# Refining a nanobody against a Fusarium inhibitor I9 domain-containing protein

The target is a Fusarium inhibitor I9 domain-containing protein, possibly just one domain of it: MACQAPLLNDDLPSKDRVKDSYIVYLRPGYSLDDHANAIQGGLESHIDHVYSFIKEKVVYVAVSVDKTLLAAIRADPKVEKVEVQGSVNPAAA

The binder starts as this nanobody: QVQLVESGGGLVQAGGSLRLSCAASGRTSNIQAMGWFRQAPGKEREFVAVVLFIGGYTDYAHSVKGRFTISRDNAKNTVYLQMNSLKPEDTAVYYCAVEVYRGRGKSAHYWGQGTQVTVSS

In silico complex, binder last:
């Protein structure tokens, strides 16, 4: 069917990443509601933050994402990419 | 709660360059993103560039990709917008903005006063 969205930074060691947490980038013109419907529900409880400054596309942080949910997110053909959430460090704050 | 201090705007010839700076101070621990928006006369404010504080990821409006670069100083809550190959259509008031986490699905925004960038042909 459709190719899976790329998963960026999946090679980060566990000490440098927030467990089960991902940044999801939707393609321009694709709404979060349509994305949630495409995943067949349940996504809303995993959305921790939606970046409101990015007007060209929806970008959100998903938390408590297990393998099944991650695969479902990446299978949505209108997801541009998914990124492992890196750990916050003093230089990043 | 967060104060933004902008600098670097001005008048420049087409093809020229400018560097905008924005420093955030105050309660900065929950900053999720900093970025630049712009508003030309008679137009809606539009996204220009953003850097996400988690992981340092950057993204850009299509109209500025390859010409503009957003960066941040890792030791400071300061972002820069390097604007190269400027065009008359880049003329706008440029606003620095910060997005602060307020809980699930919520954010708060703080904006600078804006700085004029005028690109003459």
């Amino acid at each position: 069917m459709a190719c899976q969205a790329p998963l960026l930074n999946d090679d980060l060691p566990s000490k440098d990443r927030v467990k089960d947490s991902y940044i999801v980038y939707l393609r321009p013109g694709y709404s979060l509601d349509d994305h949630a419907n495409a995943i067949q529900g349940g996504l809303e409880s995993h959305i921790d933050h939606v970046y409101s400054f990015i007007k060209e596309k929806v970008v959100y942080v998903a938390v408590s994402v297990d393998k099944t949910l991650l695969a479902a997110i990446r299978a949505d053909p209108k997801v541009e990419k998914v990124e492992v959430q890196g750990s916050v460090n003093p230089a990043a704050a | 709660q967060v104060q933004l201090v902008e600098s670097g705007g001005g008048l420049v010839q087409a093809g020229g360059s400018l560097r905008l700076s924005c420093a955030a101070s105050g309660r900065t621990s929950n900053i999720q993103a900093m970025g630049w928006f712009r508003q030309a006369p008679g137009k809606e404010r539009e996204f220009v560039a953003v850097v996400l504080f988690i992981g340092g990821y950057t993204d850009y409006a299509h109209s500025v990709k390859g010409r503009f670069t957003i960066s941040r100083d890792n030791a400071k809550n300061t972002v820069y917008l390097q604007m190269n190959s400027l065009k008359p259509e880049d003329t706008a008031v440029y606003y620095c903005a910060v997005e602060v986490y307020r809980g699930r699905g919520k954010s708060a925004h703080y904006w600078g006063q804006g700085t004029q960038v005028t690109v003459s042909s």

The target site spans strand residues I23, Y25, D48 to V50, V59, V61, V63 and E83, helix residue S45, and loop residues I47, Y51 to K57, Q85 and N89 to A93. Both chains are numbered sequentially, without an antibody numbering scheme.

All structures and effects here come from computation, and none from experiment. Each candidate adds mutations to the reference, the best design so far. The first reference is the starting nanobody, which has no reliably predicted binding position.

## 1. E99D and R104Y

The E99D/R104Y variant is predicted to bind less strongly. These CDR3 mutations shorten an acidic side chain and exchange a positive one for an aromatic ring. Neither design docks convincingly, so contacts cannot explain the difference, and both mutations are dropped.

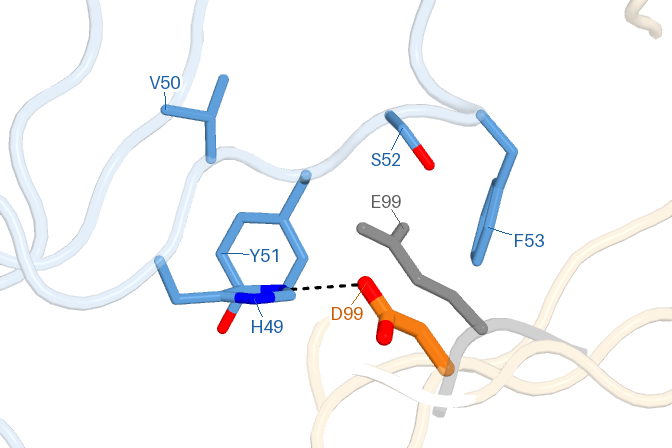
E99D near target H49 to F53, with the old side chain in gray, the new one in orange and target residues in blue. Each close-up shows one of several predicted models, with close polar atoms joined by dashes; the text goes by what most predictions agree on, which may be fewer bonds.

## 2. G55N

The expected effect of G55N is that binding gets much stronger. The nanobody now settles into a defined position, with CDR2 residue N55 resting against target I23 and hydrogen bonding to target Y25 and E83. Glycine has no side chain to offer, so the new amide plausibly anchors the loop. This candidate becomes the reference.

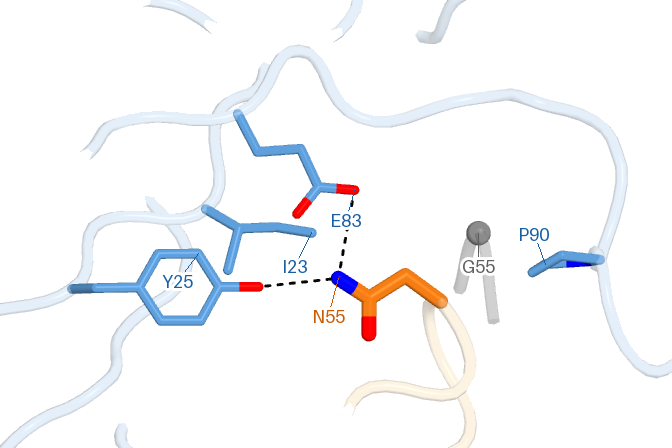
G55N with target I23, Y25, E83 and P90.

## 3. R104P

For the R104P variant, the predicted strength of binding persists. In CDR3, R104 forms a salt bridge with target D48 and a hydrogen bond to the backbone of target S45, whereas proline only grazes D48. Binder D59 also comes near the similarly charged target E56. The arginine's bonds appear dispensable, but with no gain the reference stays.

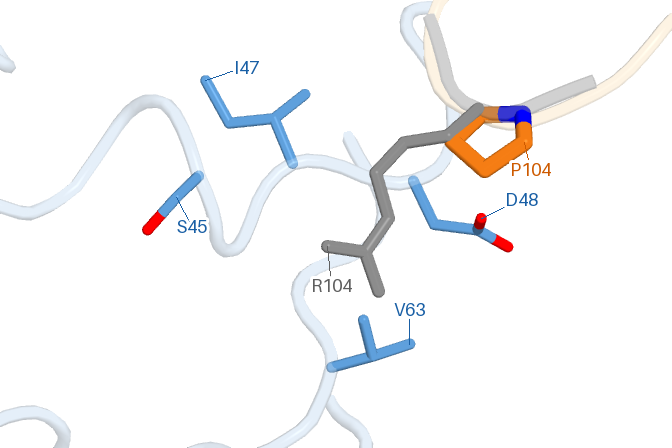
R104P with target S45, I47, D48 and V63.

## 4. E99Y

The E99Y variant is predicted to bind far less strongly. CDR3 residue E99 nestles against target H49, Y51, S52 and F53, hydrogen bonding to H49 and to both the side chain and backbone of S52. With tyrosine, the complex loses its defined arrangement. A bulky ring presumably cannot reproduce the carboxylate's closely fitted network, and E99 stays.

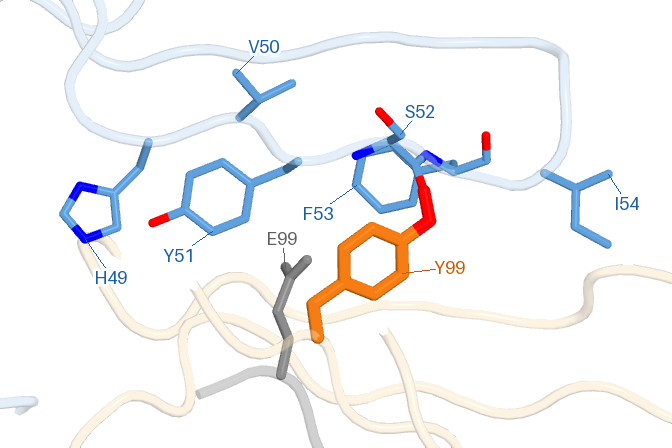
E99Y with target H49 to I54.

## 5. Y101H

The expected effect of Y101H is that binding gets neither stronger nor weaker. CDR3 residue Y101 leans on target D48 and hydrogen bonds to it. Histidine instead bonds to the D48 backbone and touches target H49. This looks like an even trade between polar rings, and it is not adopted.

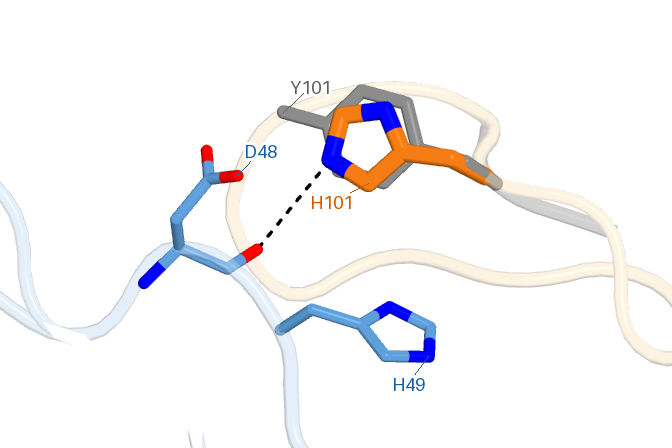
Y101H with target D48 and H49.

## 6. F53Y

For the F53Y variant, the computed strength of binding holds steady. The binder's F53, in CDR2, only brushes target N89, and tyrosine finds no lasting partner, although binder N74 now meets target A93. The added hydroxyl seems to have nothing to bond with, and the reference is unchanged.

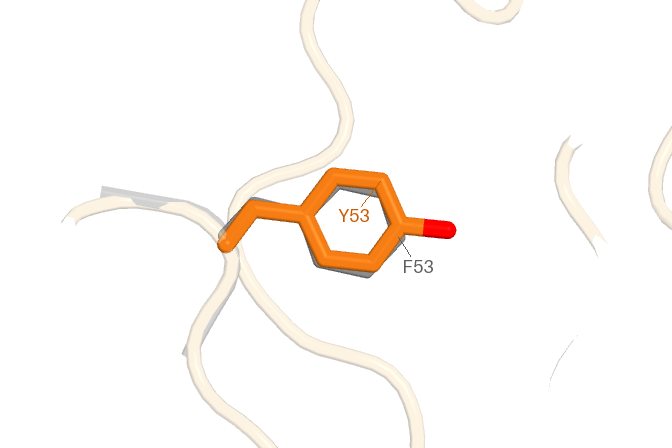
F53Y, with no target residue close enough to be drawn.

## 7. Y101R

The Y101R variant is predicted to bind more strongly. Arginine replaces the tyrosine's hydrogen bond to target D48 with a salt bridge, and the binder's I54 gains contact with target V61. Since histidine makes no difference here, a full positive charge facing the aspartate is a reasonable explanation. Y101R enters the reference.

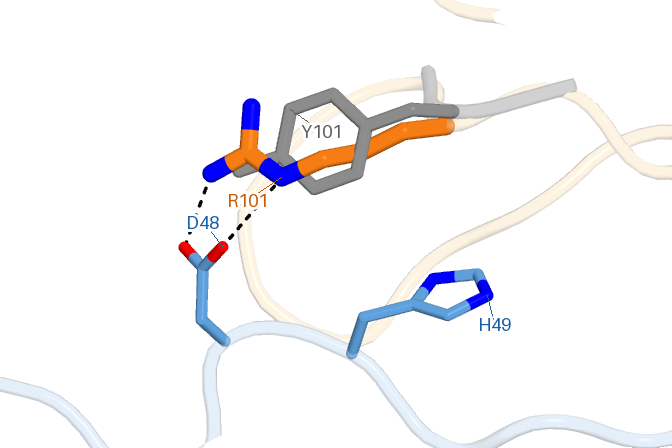
Y101R with target D48 and H49.

## 8. Y57K and D59W

The modelled effect of Y57K with D59W is that binding gets stronger. In CDR2, Y57 lies against target Y25 and I54, while its replacement lysine only skims target Y25 and E83. Binder D59 makes glancing contact with target I54 and E56, whereas tryptophan covers target Y25, I54 and V59.

The job of covering this hydrophobic patch thus passes from position 57 to 59, and an acid near target E56 disappears. This candidate alone cannot divide the credit, and both mutations are carried forward.

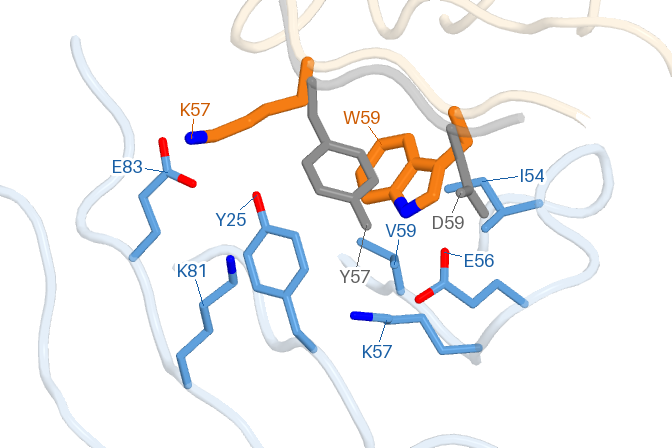
D59W and Y57K with target Y25, I54, E56, K57, V59, K81 and E83.

## 9. W59D

For the W59D variant, the predicted strength of binding shrinks sharply. Restoring aspartate removes the contacts with target Y25, I54 and V59 and puts a negative charge beside target E56. Because the binder keeps K57, this isolates the tryptophan's value and suggests that it drives the previous gain. W59 stays.

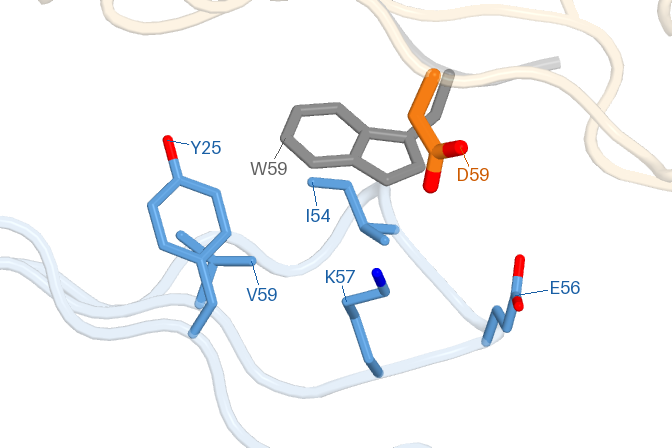
W59D with target Y25, I54, E56, K57 and V59.

## 10. G56V

The G56V variant is expected to bind less strongly. CDR2 residue G56 sits lightly against target N89 and P90, but valine keeps no stable contact. The neighboring binder N55 loses its hydrogen bond to target Y25, instead leaning on target E83 and bonding to the backbone of target V84 and G86. A branched side chain may distort the loop enough to displace this anchor, so glycine remains.

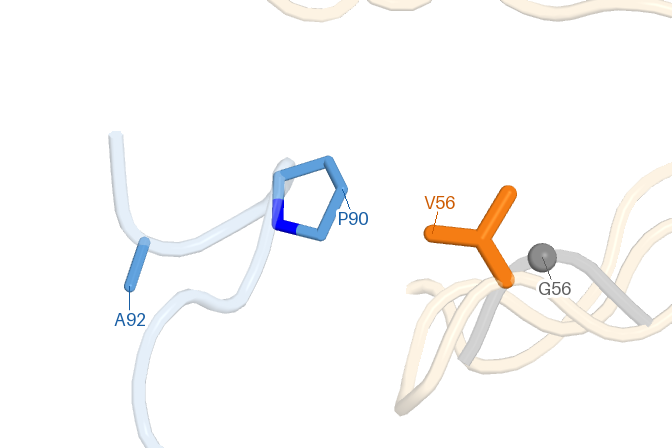
G56V with target P90 and A92.

## 11. I54L

The predicted effect of I54L is that binding gets weaker. The binder's I54, in CDR2, fits against target I23, V61 and Q85. Leucine retains only I23, and a new contact between binder N55 and target E83 evidently does not compensate. The two side chains are isomers, so branching seems to matter here. Isoleucine is kept.

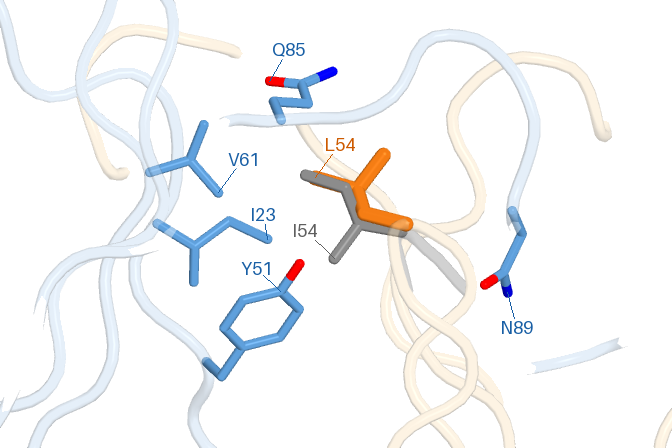
I54L with target I23, Y51, V61, Q85 and N89.

## 12. V100I

For the V100I variant, the expected strength of binding persists. Neither side chain at this CDR3 position makes lasting contact with the target, so the extra carbon presumably has nothing to bury. The reference stands.

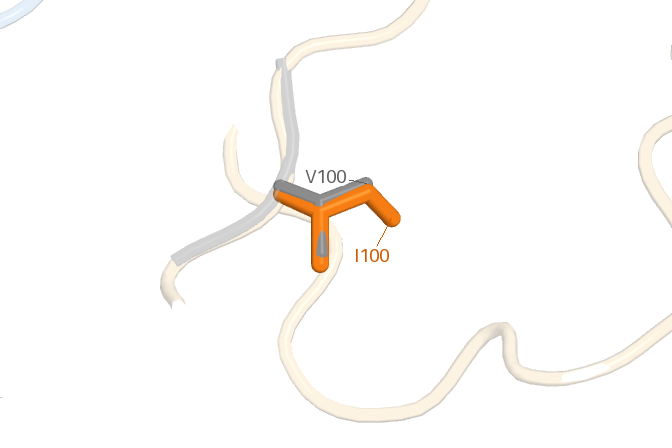
V100I, with no target residue near enough to be shown.

## 13. F53L and R104P

The F53L/R104P variant is predicted to bind about as strongly as the reference. Binder F53 now makes a backbone hydrogen bond to target N89, which the leucine version lacks. Proline gives up the R104 bond to the target S45 backbone and only brushes target I47 and D48. Both bonds seem expendable, but neither mutation is adopted.

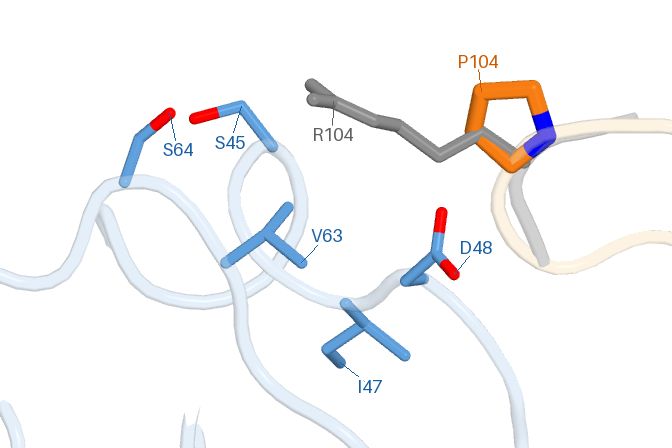
R104P with target S45, I47, D48, V63 and S64.

## 14. R104P and K106R

The computed effect of R104P with K106R is that binding stays about the same. Proline again trades the bond to target S45 for light contact with target I47 and D48. At CDR3 position 106, the charge is preserved and neither residue holds on to the target. The pair is set aside.

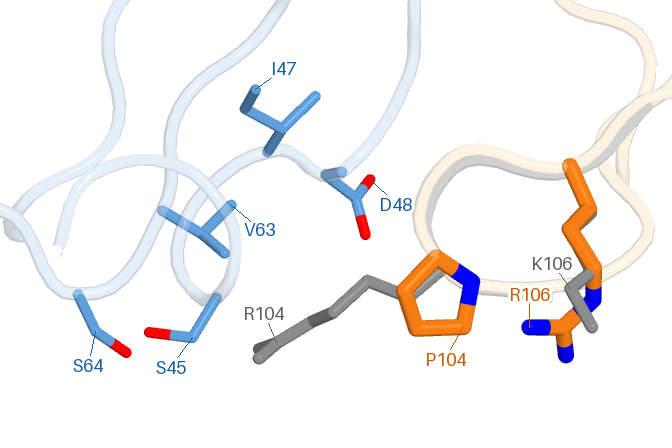
R104P and K106R with target S45, I47, D48, V63 and S64.

## 15. F53L

For the F53L variant, the modelled strength of binding is essentially unchanged. The backbone hydrogen bond to target N89 gives way to a faint touch. With tyrosine and leucine both tolerated, the binder's phenyl ring appears to contribute little, though there is no gain from replacing it and it stays.

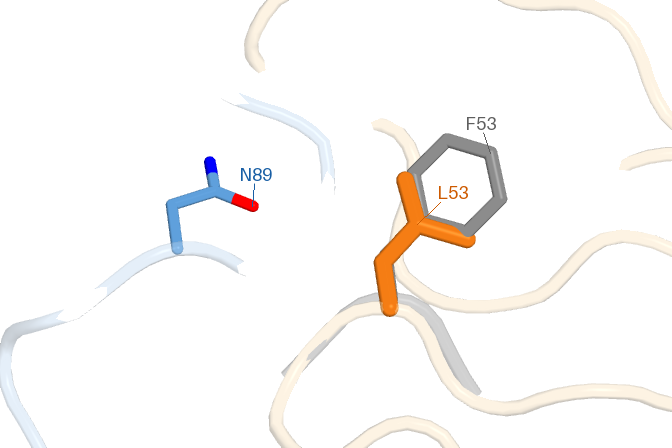
F53L with target N89.

## 16. A97P

The A97P variant is expected to bind about as strongly as the reference. At the base of CDR3, alanine and proline both rest against the target's F53. Either compact, nonpolar residue seems adequate beside that ring, and alanine is retained.

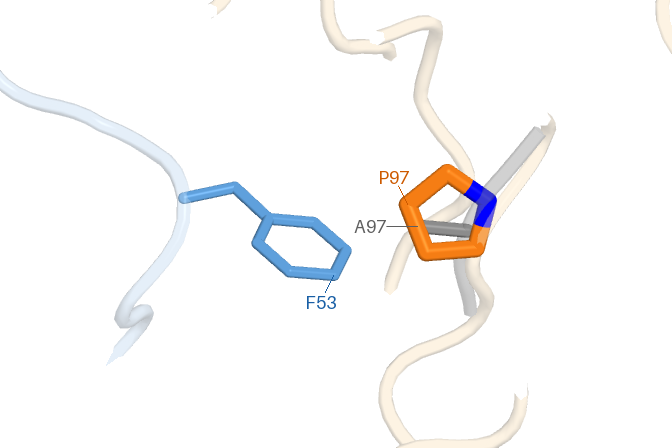
A97P with target F53.

## 17. R104K

The predicted effect of R104K is that binding neither strengthens nor weakens. Lysine preserves the charge and the hydrogen bond to the target S45 backbone. Since proline does equally well without either, this position appears simply permissive. The reference keeps arginine.

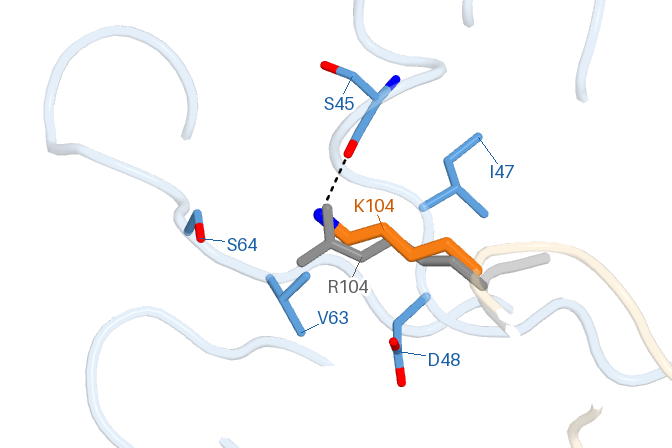
R104K with target S45, I47, D48, V63 and S64.

## 18. L52A and G103Y

For the L52A/G103Y variant, the predicted strength of binding shrinks greatly. CDR2 residue L52 contacts target Y51 and I54, while alanine reaches only Y51, which the binder's I54 now also touches. At CDR3 position 103, tyrosine merely grazes target D48, as glycine does. Lost hydrophobic contact could be responsible, but so could strain from replacing a flexible glycine. Neither mutation is tested alone, and both are discarded.

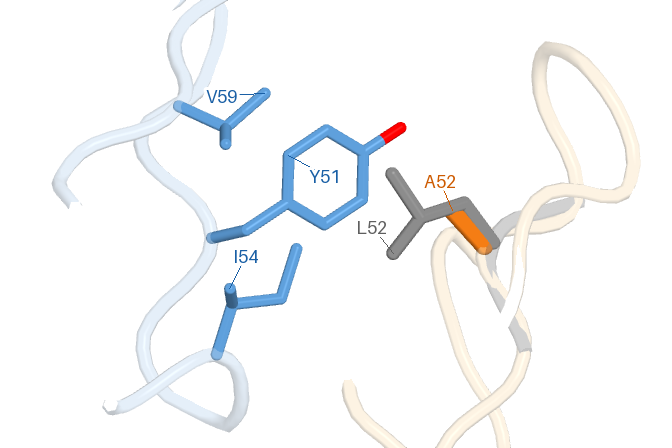
L52A with target Y51, I54 and V59.

## 19. N55G and R101Y

The N55G/R101Y variant is predicted to bind far less strongly. These reversions remove the asparagine that engages target I23, Y25 and E83 and the arginine that pairs with target D48. The nanobody no longer docks convincingly, even with W59 present. This agrees with their separate earlier gains, although it does not apportion the loss. The reference stands.

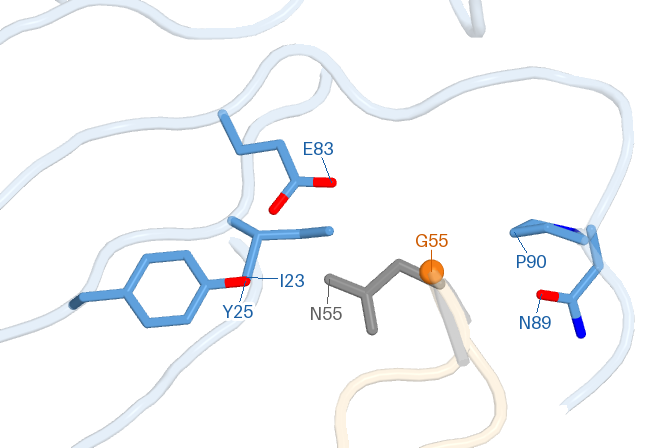
N55G, with the variant laid onto the earlier design's pose, beside target I23, Y25, E83, N89 and P90.

## The resulting design

The best design carries G55N, Y57K, D59W and Y101R: QVQLVESGGGLVQAGGSLRLSCAASGRTSNIQAMGWFRQAPGKEREFVAVVLFINGKTWYAHSVKGRFTISRDNAKNTVYLQMNSLKPEDTAVYYCAVEVRRGRGKSAHYWGQGTQVTVSS

It is predicted to bind far more strongly than the starting nanobody, through a confidently modelled interface.

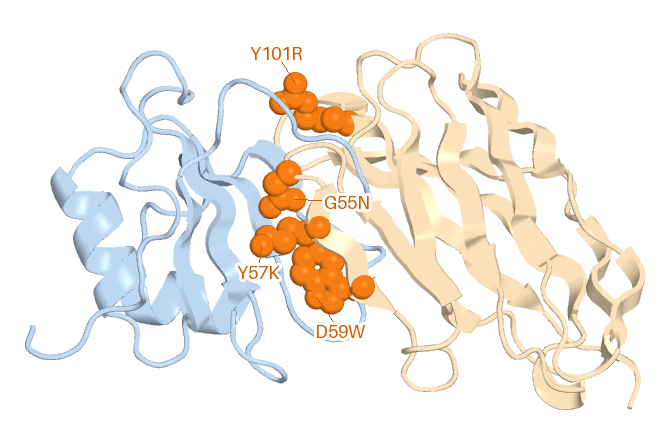
The whole complex, with the target in pale blue, the binder in pale orange and side chains that differ from the start as orange spheres.

## What this target wants from a binder

In CDR2, the predictions favor a polar anchor amid hydrophobic contacts. Binder N55 offers an amide to target Y25 and E83, binder I54 fits its branched side chain against target I23, V61 and Q85, and binder W59 lays a broad ring over target Y25, I54 and V59. Binder L52 adjoins target Y51 and I54, though its individual value is unresolved.

In CDR3, they favor glutamate at 99 for hydrogen bonds to target H49 and S52, and arginine at 101 opposite target D48. The target's F53 is surrounded by binder F37, V50, A97, E99 and H109, of which only 97 and 99 are varied here. Binder positions 53, 97, 100, 104 and 106 tolerate the substitutions tried, without predicted benefit.

The predictions argue against tyrosine at binder position 99, leucine at 54, glycine at 55, valine at 56, aspartate at 59 near target E56, and the combinations E99D/R104Y and L52A/G103Y.